Designing an antibody Fv against ribosomal protein uL22

The binder covers a patch of helices and loops on Fokinia large ribosomal subunit protein uL22, where acidic, basic and hydrophobic side chains lie close together.

Target: MQNKIAVAKSAPIKTSAFKASLVLSLVRGLDVHAALLQLQFSRKKIAYDVHKLVRSAIANAEHNCNMDVDRLYISKILVNHAFYLKRFMPRAKGRANRIMKPFSRICLELSERQI

Starting Fv: VH: EVQLVQSGAEVKKPGSSVKVSCKASGYTFNYYRTHWVRQAPGQGLEWIGYITIESGNTKYAQKFQGRVTLTSDKSTSTAYMELSSLRSEDTAVYYCARYRGYEYGFGVWGQGTTVTVSS VL: DIQMTQSPSSLSASVGDRVTITCRASEHIGGWFSWYQQKPGKVPKLLIYNAKYLAEGVPSRFSGSGSGTDFTLTISSLQPEDVATYYCQHTYTYPYTFGQGTRLEIK

The predicted pose of the binder on its target:
Amino acid sequence: MQNKIAVAKSAPIKTSAFKASLVLSLVRGLDVHAALLQLQFSRKKIAYDVHKLVRSAIANAEHNCNMDVDRLYISKILVNHAFYLKRFMPRAKGRANRIMKPFSRICLELSERQI
Amino acid sequence: EVQLVQSGAEVKKPGSSVKVSCKASGYTFNYYRTHWVRQAPGQGLEWIGYITIESGNTKYAQKFQGRVTLTSDKSTSTAYMELSSLRSEDTAVYYCARYRGYEYGFGVWGQGTTVTVSS
Amino acid sequence: DIQMTQSPSSLSASVGDRVTITCRASEHIGGWFSWYQQKPGKVPKLLIYNAKYLAEGVPSRFSGSGSGTDFTLTISSLQPEDVATYYCQHTYTYPYTFGQGTRLEIK
């Protein structure tokens, strides 16, 4: 059978690529139901964003790719740096520090299990 | 523990409709499809259709298209099957079922709801 | 629609016998195939998923094999509690059709 894949890409998420990669490693290769449970109960801030991305990918797989939701797994999930947002944080006595807030993009692919 | 608990037995007249409920517990209802299967007395199993709880999308076997409606209520974790224009051959036990995660088959079943259609 | 044909339709065997039930799909379904056990008056129970893997809590005397179109359920040593009707099912594409059933009894 031809390998169908469903792709979802996130908007930029306020996190470093390194921090995001730690969460992504926990769900790479899991069935989507197991991944959603892992993400739902994770204490990491970005788990909410990844959870939303997985749900969006499931909807895309079912609606646009005619894939079986019961067979889906995360076949690929990657994070790349997007940009920094430069901010000045006020400090006591009129000083400001330059702060670089990293933003990252997550791309995931869902595939149907092959048997 | 994962459970599907269905509504009680129904006796219906031909031409009427029936609505069977299936209440889920022990898992996050929204992340699964709920499938419906029936079994007429002394007969085998027959797949009716599914609902994808999160999206509301449904798929029905051709035999039931136009007579069956699958719905859900996320707030009560309950799936519903409504079958209209009932006939005597619709007399059956109706089951809800779902996958048990990585076991790619119906690993979780409701207890069944007997629907009897008689004049 | 993919039709699933079981054989035999009924079977009688003695405790301790090796029992084999077969199921043929009308099209290639790879390994998207399951076996169910249904005891009289009970709900169906998943025995085998993906053609060969035991579902949780299923005794090791049950095994499944096959791929493509021809599938086999084997009970290595029949026990009295194995009296049931056995159903195959494909899960390759909708509709997920079942076989007609094989009724297993003890002599």
């Amino acid at each position: 059978m031809q390998n169908k894949i469903a792709v979802a890409k996130s908007a930029p998420i306020k996190t470093s690529a390194f921090k995001a990669s730690l969460v992504l490693s926990l769900v790479r290769g899991l069935d989507v139901h197991a991944a959603l449970l892992q993400l739902q109960f994770s204490r990491k801030k970005i788990a909410y964003d990844v959870h939303k991305l997985v749900r969006s990918a499931i909807a895309n797989a079912e609606h646009n790719c005619n894939m079986d939701v019961d067979r889906l797994y995360i076949s690929k999930i990657l994070v790349n740096h997007a940009f920094y947002l430069k901010r000045f944080m006020p400090r006591a006595k009129g000083r400001a520090n330059r702060i670089m807030k990293p933003f990252s993009r997550i791309c995931l692919e869902l595939s149907e299990r092959q048997i | 523990e994962v459970q599907l608990v269905q509504s009680g037995a129904e006796v219906k007249k031909p031409g009427s409709s029936v609505k069977v409920s299936c209440k889920a517990s022990g898992y996050t209802f929204n992340y699964y499809r709920t499938h419906w299967v029936r079994q007429a007395p002394g007969q085998g199993l027959e797949w009716i259709g599914y609902i994808t709880i999160e999206s509301g999308n449904t798929k029905y076997a051709q035999k039931f298209q136009g007579r069956v409606t699958l719905t859900s209520d996320k707030s009560t974790s309950t799936a519903y099957m409504e079958l209209s224009s009932l006939r005597s051959e619709d007399t059956a036990v109706y089951y809800c079922a779902r996958y048990r995660g990585y076991e790619y088959g119906f690993g979780v079943w409701g207890q069944g709801t007997t629907v009897t259609v008689s004049s | 629609d993919i039709q699933m044909t079981q054989s035999p339709s009924s079977l009688s065997a003695s405790v301790g016998d090796r029992v084999t039930i077969t199921c043929r799909a009308s099209e290639h379904i790879g390994g998207w195939f399951s076996w169910y056990q249904q005891k009289p008056g009970k709900v169906p129970k998943l025995l085998i998923y993906n053609a060969k893997y035991l579902a949780e809590g299923v005794p090791s005397r049950f095994s499944g094999s096959g791929s493509g179109t021809d599938f086999t359920l084997t009970i290595s040593s029949l026990q009295p509690e194995d009296v049931a009707t056995y159903y195959c099912q494909h899960t390759y594409t909708y509709p997920y059709t079942f076989g007609q059933g094989t009724r297993l009894e003890i002599k």

Binder residues are marked heavy or light and numbered sequentially along each chain; unmarked residues are the target's. All structures and effects on binding are a prediction model's presumably reasonable guesses, and none is measured.

1. What does heavy E54A + heavy N57K + light T91H do? The original residues form a salt bridge with R55, lean on E62 and make a backbone hydrogen bond to R71, respectively. Predicted affinity is lower than for the start, which remains the working design. The variant cannot be placed reliably, though losing the salt bridge may contribute.

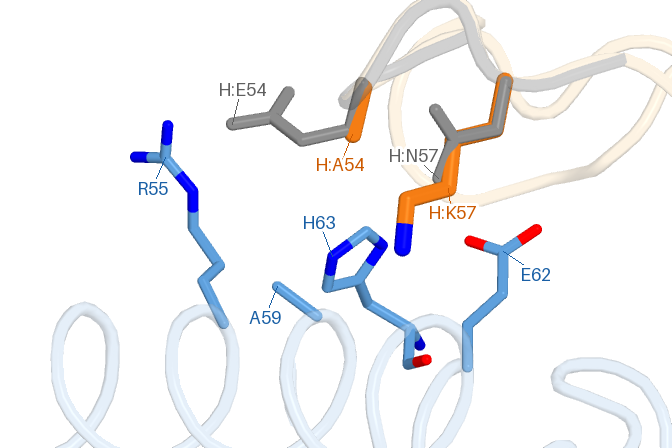
Heavy E54A and N57K, laid onto the earlier pose, near R55 and E62, with old side chains gray, new ones orange and target residues blue. These views use one predicted model apiece and draw its polar contacts as dashes; only those that persist from model to model count as bonds in the text.

2. How does heavy Y99K + light Y92D fare? Heavy Y99 rests against D70, while light Y92 contacts M1 and bonds to R71 through its backbone. The variant is inferior by the score. Its position is uncertain, so the lost aromatic surfaces are only a possible cause.

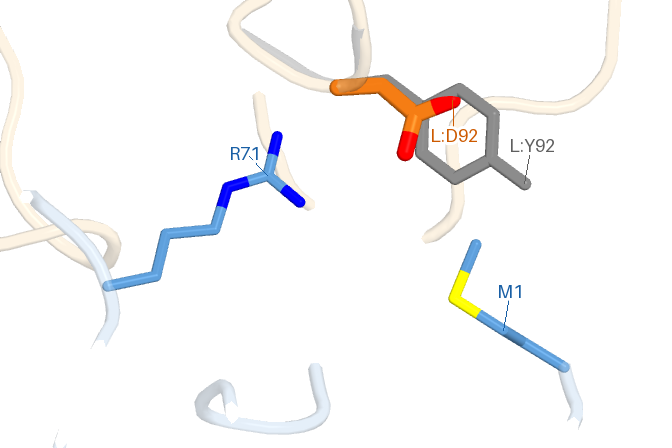
Light Y92D, laid onto the earlier pose, near M1 and R71.

3. What about heavy T52P + light G30Q? The threonine hydrogen-bonds to E62, and the glycine has no lasting contact. Predicted affinity falls. No dependable pose emerges, but proline lacks the hydroxyl that could bond to E62.

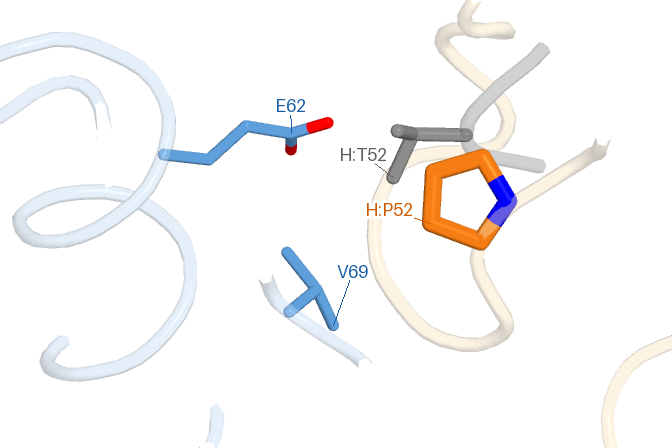
Heavy T52P near E62 and V69.

4. What follows from heavy Y99H + heavy G101L + light G30N? Heavy Y99 meets D70, heavy G101 grazes D31, and light G30 has no regular partner. This variant also scores as inferior, with a placement too doubtful to explain why.

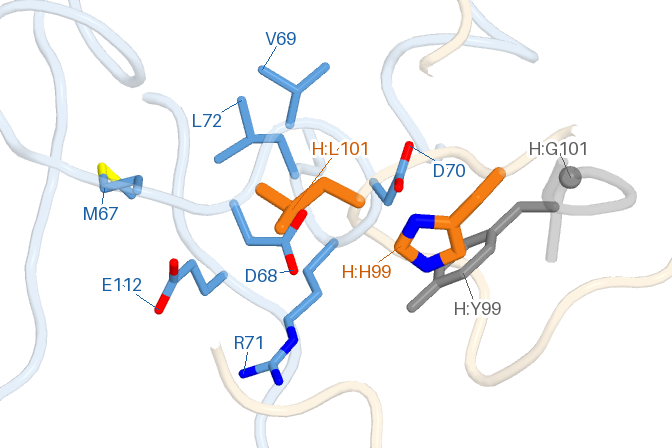
Heavy G101L and Y99H, laid onto the earlier pose, near D68, D70 and R71.

5. What happens with heavy Y32A + heavy N57V? The tyrosine lies against H33 and the asparagine against E62. Predicted affinity is far higher, and this becomes the working design. The valine keeps the E62 contact, while the alanine only brushes H33, V69 and D70. Heavy Y31 trades its hydrogen bonds to H33, Q40 and H51 for contact with R55 and I58, and heavy R33 gains a backbone bond to D70. Removing a bulky ring may let the loop settle differently, though neither replacement is tested alone.

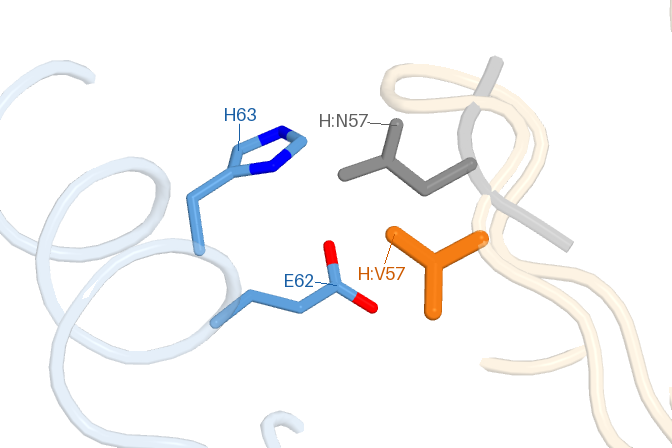
Heavy N57V near E62 and H63.

6. How does heavy F29N + heavy H35G + light N50Y compare? The old residues touch H33, D70 (faintly) and I115, respectively. By the score, it is inferior. The new asparagine hydrogen-bonds to H33, the glycine loses contact, and the tyrosine still meets I115. Heavy R33 loses its backbone bond to D70 and heavy Y104 leaves R113, which may outweigh the new bond.

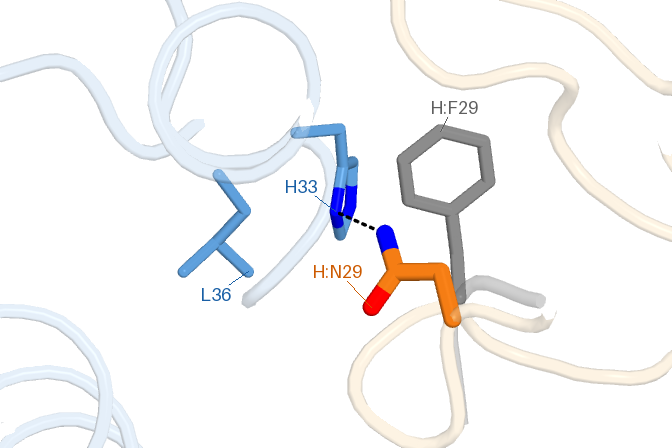
Heavy F29N near H33 and L36.

7. What comes of heavy F29W + heavy R33L + heavy Y104V? Heavy F29 touches H33. Heavy R33 lies along D68, V69 and D70, salt-bridging D68, and heavy Y104 bonds to D31 while contacting R71 and R113. Predicted affinity is far lower. The pose is unresolved, but leucine cannot supply arginine's charge, a plausible cost on this acidic stretch.

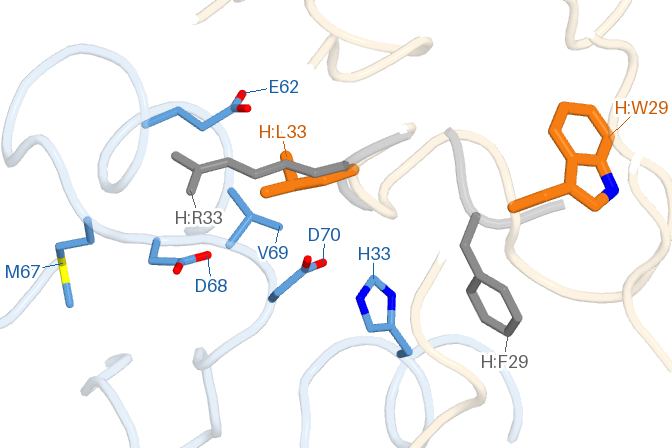
Heavy R33L and F29W near H33, E62, D68 and D70.

8. And heavy R33Q + heavy S55Y + light N50A? The arginine pairs with D68, the serine bonds to E62 and touches H63, and the asparagine meets I115. The variant is far inferior by the score. With no trustworthy pose, one can only suspect that a polar but neutral side chain is no substitute for heavy R33.

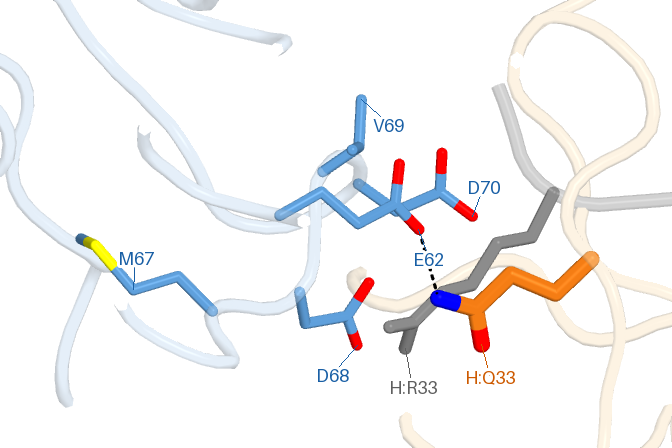
Heavy R33Q near E62, D68 and D70.

9. Where does heavy Y31F + heavy A32R + heavy Y102E lead? Heavy Y31 sits against L36, R55 and I58, heavy A32 skims H33, V69 and D70, and heavy Y102 skims D31. The variant is superior by the score and takes over as the working design. Phenylalanine keeps the same three neighbors without a hydroxyl. Heavy R32 contacts H33 and salt-bridges D70, while heavy R33 adds a bond to the M67 backbone. The new charge pair may drive the gain, even though heavy E102 sits against the like-charged D31.

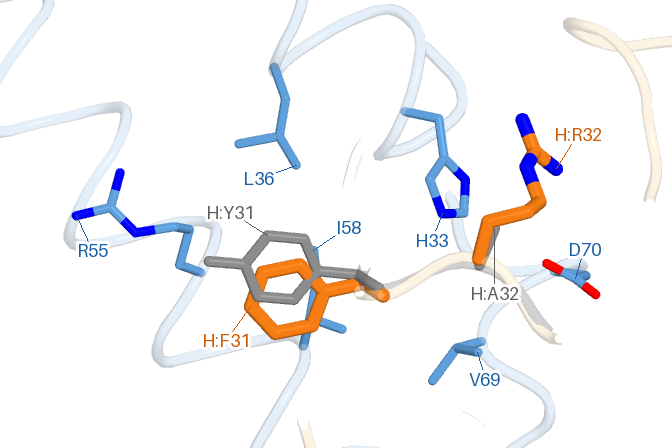
Heavy Y31F and A32R near H33, L36, R55, I58 and D70.

10. What is the effect of heavy R32M + heavy R33I + light Y94L? Between them, the arginines salt-bridge D70, E62 and D68, while the tyrosine grazes D68. Predicted affinity drops steeply. Methionine retains H33, isoleucine holds only D70, and leucine has no stable contact. The binder shifts, separating heavy F29 from L36 and breaking light Y92's bond to R71. The missing salt bridges are the likeliest cause.

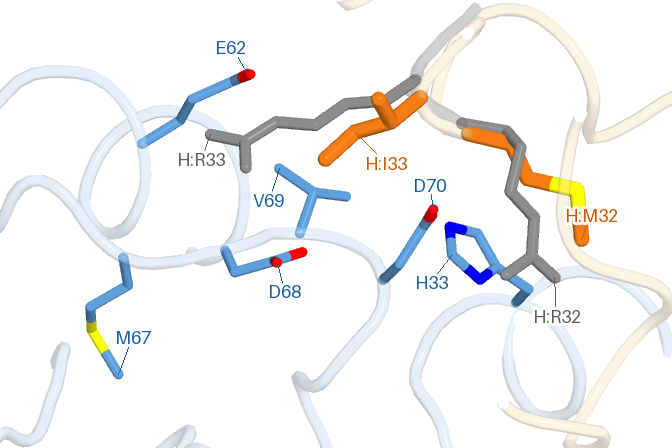
Heavy R33I and R32M near H33, E62, D68 and D70.

11. How does heavy R32L + heavy Y104R + light Y94S turn out? Heavy R32 pairs with D70, heavy Y104 bonds to D31 and touches R113, and light Y94 brushes D68. The result is inferior by the score. Leucine makes only glancing contacts and serine no consistent ones. Heavy R104 salt-bridges D31 but lies beside the positive R113. That gain apparently fails to offset the lost D70 bridge and other losses, including heavy R33's links to E62 and M67.

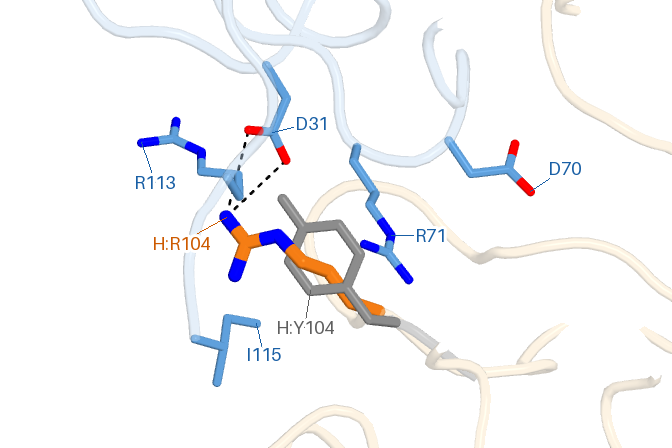
Heavy Y104R near D31 and R113.

12. What does heavy H35N + heavy V57N + light N50L bring? The histidine just reaches D70, the valine meets E62, and the asparagine meets I115. Predicted affinity is about level, and the working design stays. Heavy N35 loses contact, light L50 keeps I115, and heavy N57 bonds to E62. That bond may compensate as heavy R33 lets go of E62 and M67, and light Y96 of D68.

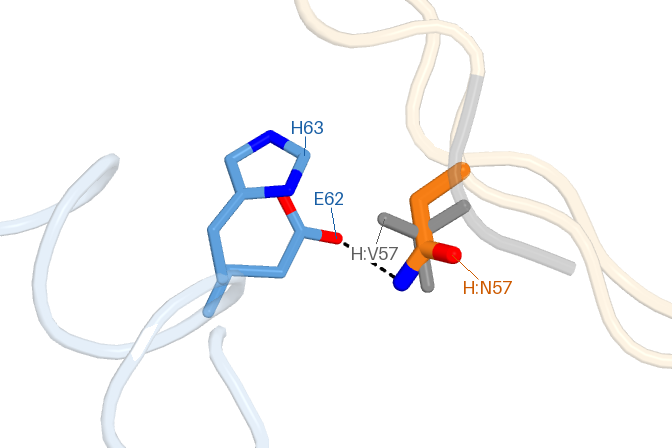
Heavy V57N near E62 and H63.

13. What about heavy R33P + heavy Y104L? The arginine engages E62 and the stretch from M67 to D70, and the tyrosine engages D31 and R113. The score marks this variant as far inferior. Proline touches V69 and D70 but keeps none of the salt bridges or hydrogen bonds, probably the main cost. Leucine merely grazes D70.

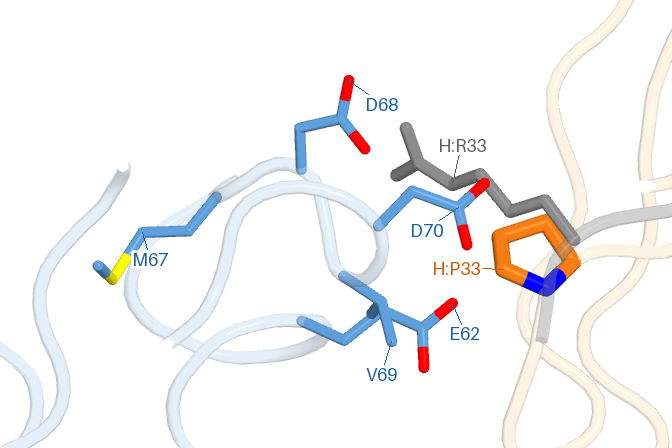
Heavy R33P near E62, D68 and D70.

14. How does heavy F31V + heavy Y104L do? The phenylalanine covers L36, R55 and I58, and the tyrosine contacts D31 and R113. Predicted affinity hardly changes, so the working design stands. Valine keeps only I58, and leucine again grazes D70. Both rings seem dispensable, which points to heavy R33P as the cause of the previous variant's fall.

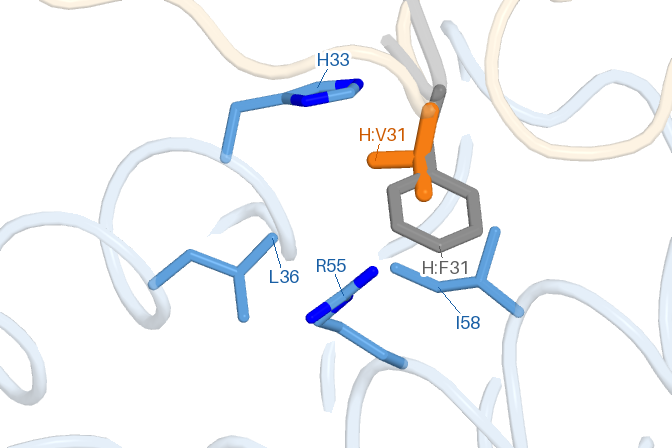
Heavy F31V near L36, R55 and I58.

The best design is variant 9, carrying heavy Y31F + Y32R + N57V + Y102E relative to the start. Its predicted affinity is far higher than the start's, and its interface is modelled with moderate confidence.

Final Fv: VH: EVQLVQSGAEVKKPGSSVKVSCKASGYTFNFRRTHWVRQAPGQGLEWIGYITIESGVTKYAQKFQGRVTLTSDKSTSTAYMELSSLRSEDTAVYYCARYRGEEYGFGVWGQGTTVTVSS VL: DIQMTQSPSSLSASVGDRVTITCRASEHIGGWFSWYQQKPGKVPKLLIYNAKYLAEGVPSRFSGSGSGTDFTLTISSLQPEDVATYYCQHTYTYPYTFGQGTRLEIK

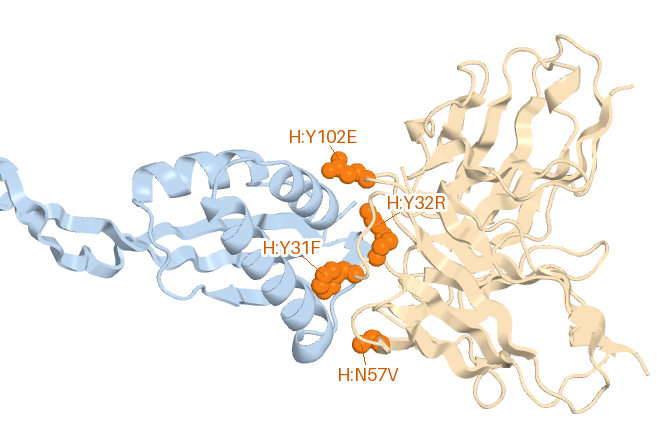
The final complex, with the target pale blue, the binder pale orange and side chains that differ from the start as orange spheres.

The predictions favor positive charge facing E62, D68 and D70. Arginine at heavy 33 has the strongest support: every variant replacing it is far inferior, although each carries other changes too. At heavy 32, arginine reaching D70 appears preferable to tyrosine or an aliphatic side chain. Small hydroxyl side chains at heavy 52 and 55 bond to E62, and hydrophobic ones at heavy 29 and 31 cover L36, L37 and I58. Light W32 lies against R71 and the target's C-terminal tail, while the backbones of light 91 and 92 bond to R71. Heavy 31, 57 and 104 seem to allow some variety. Above all, the predictions argue against neutralizing the arginines over the acidic patch.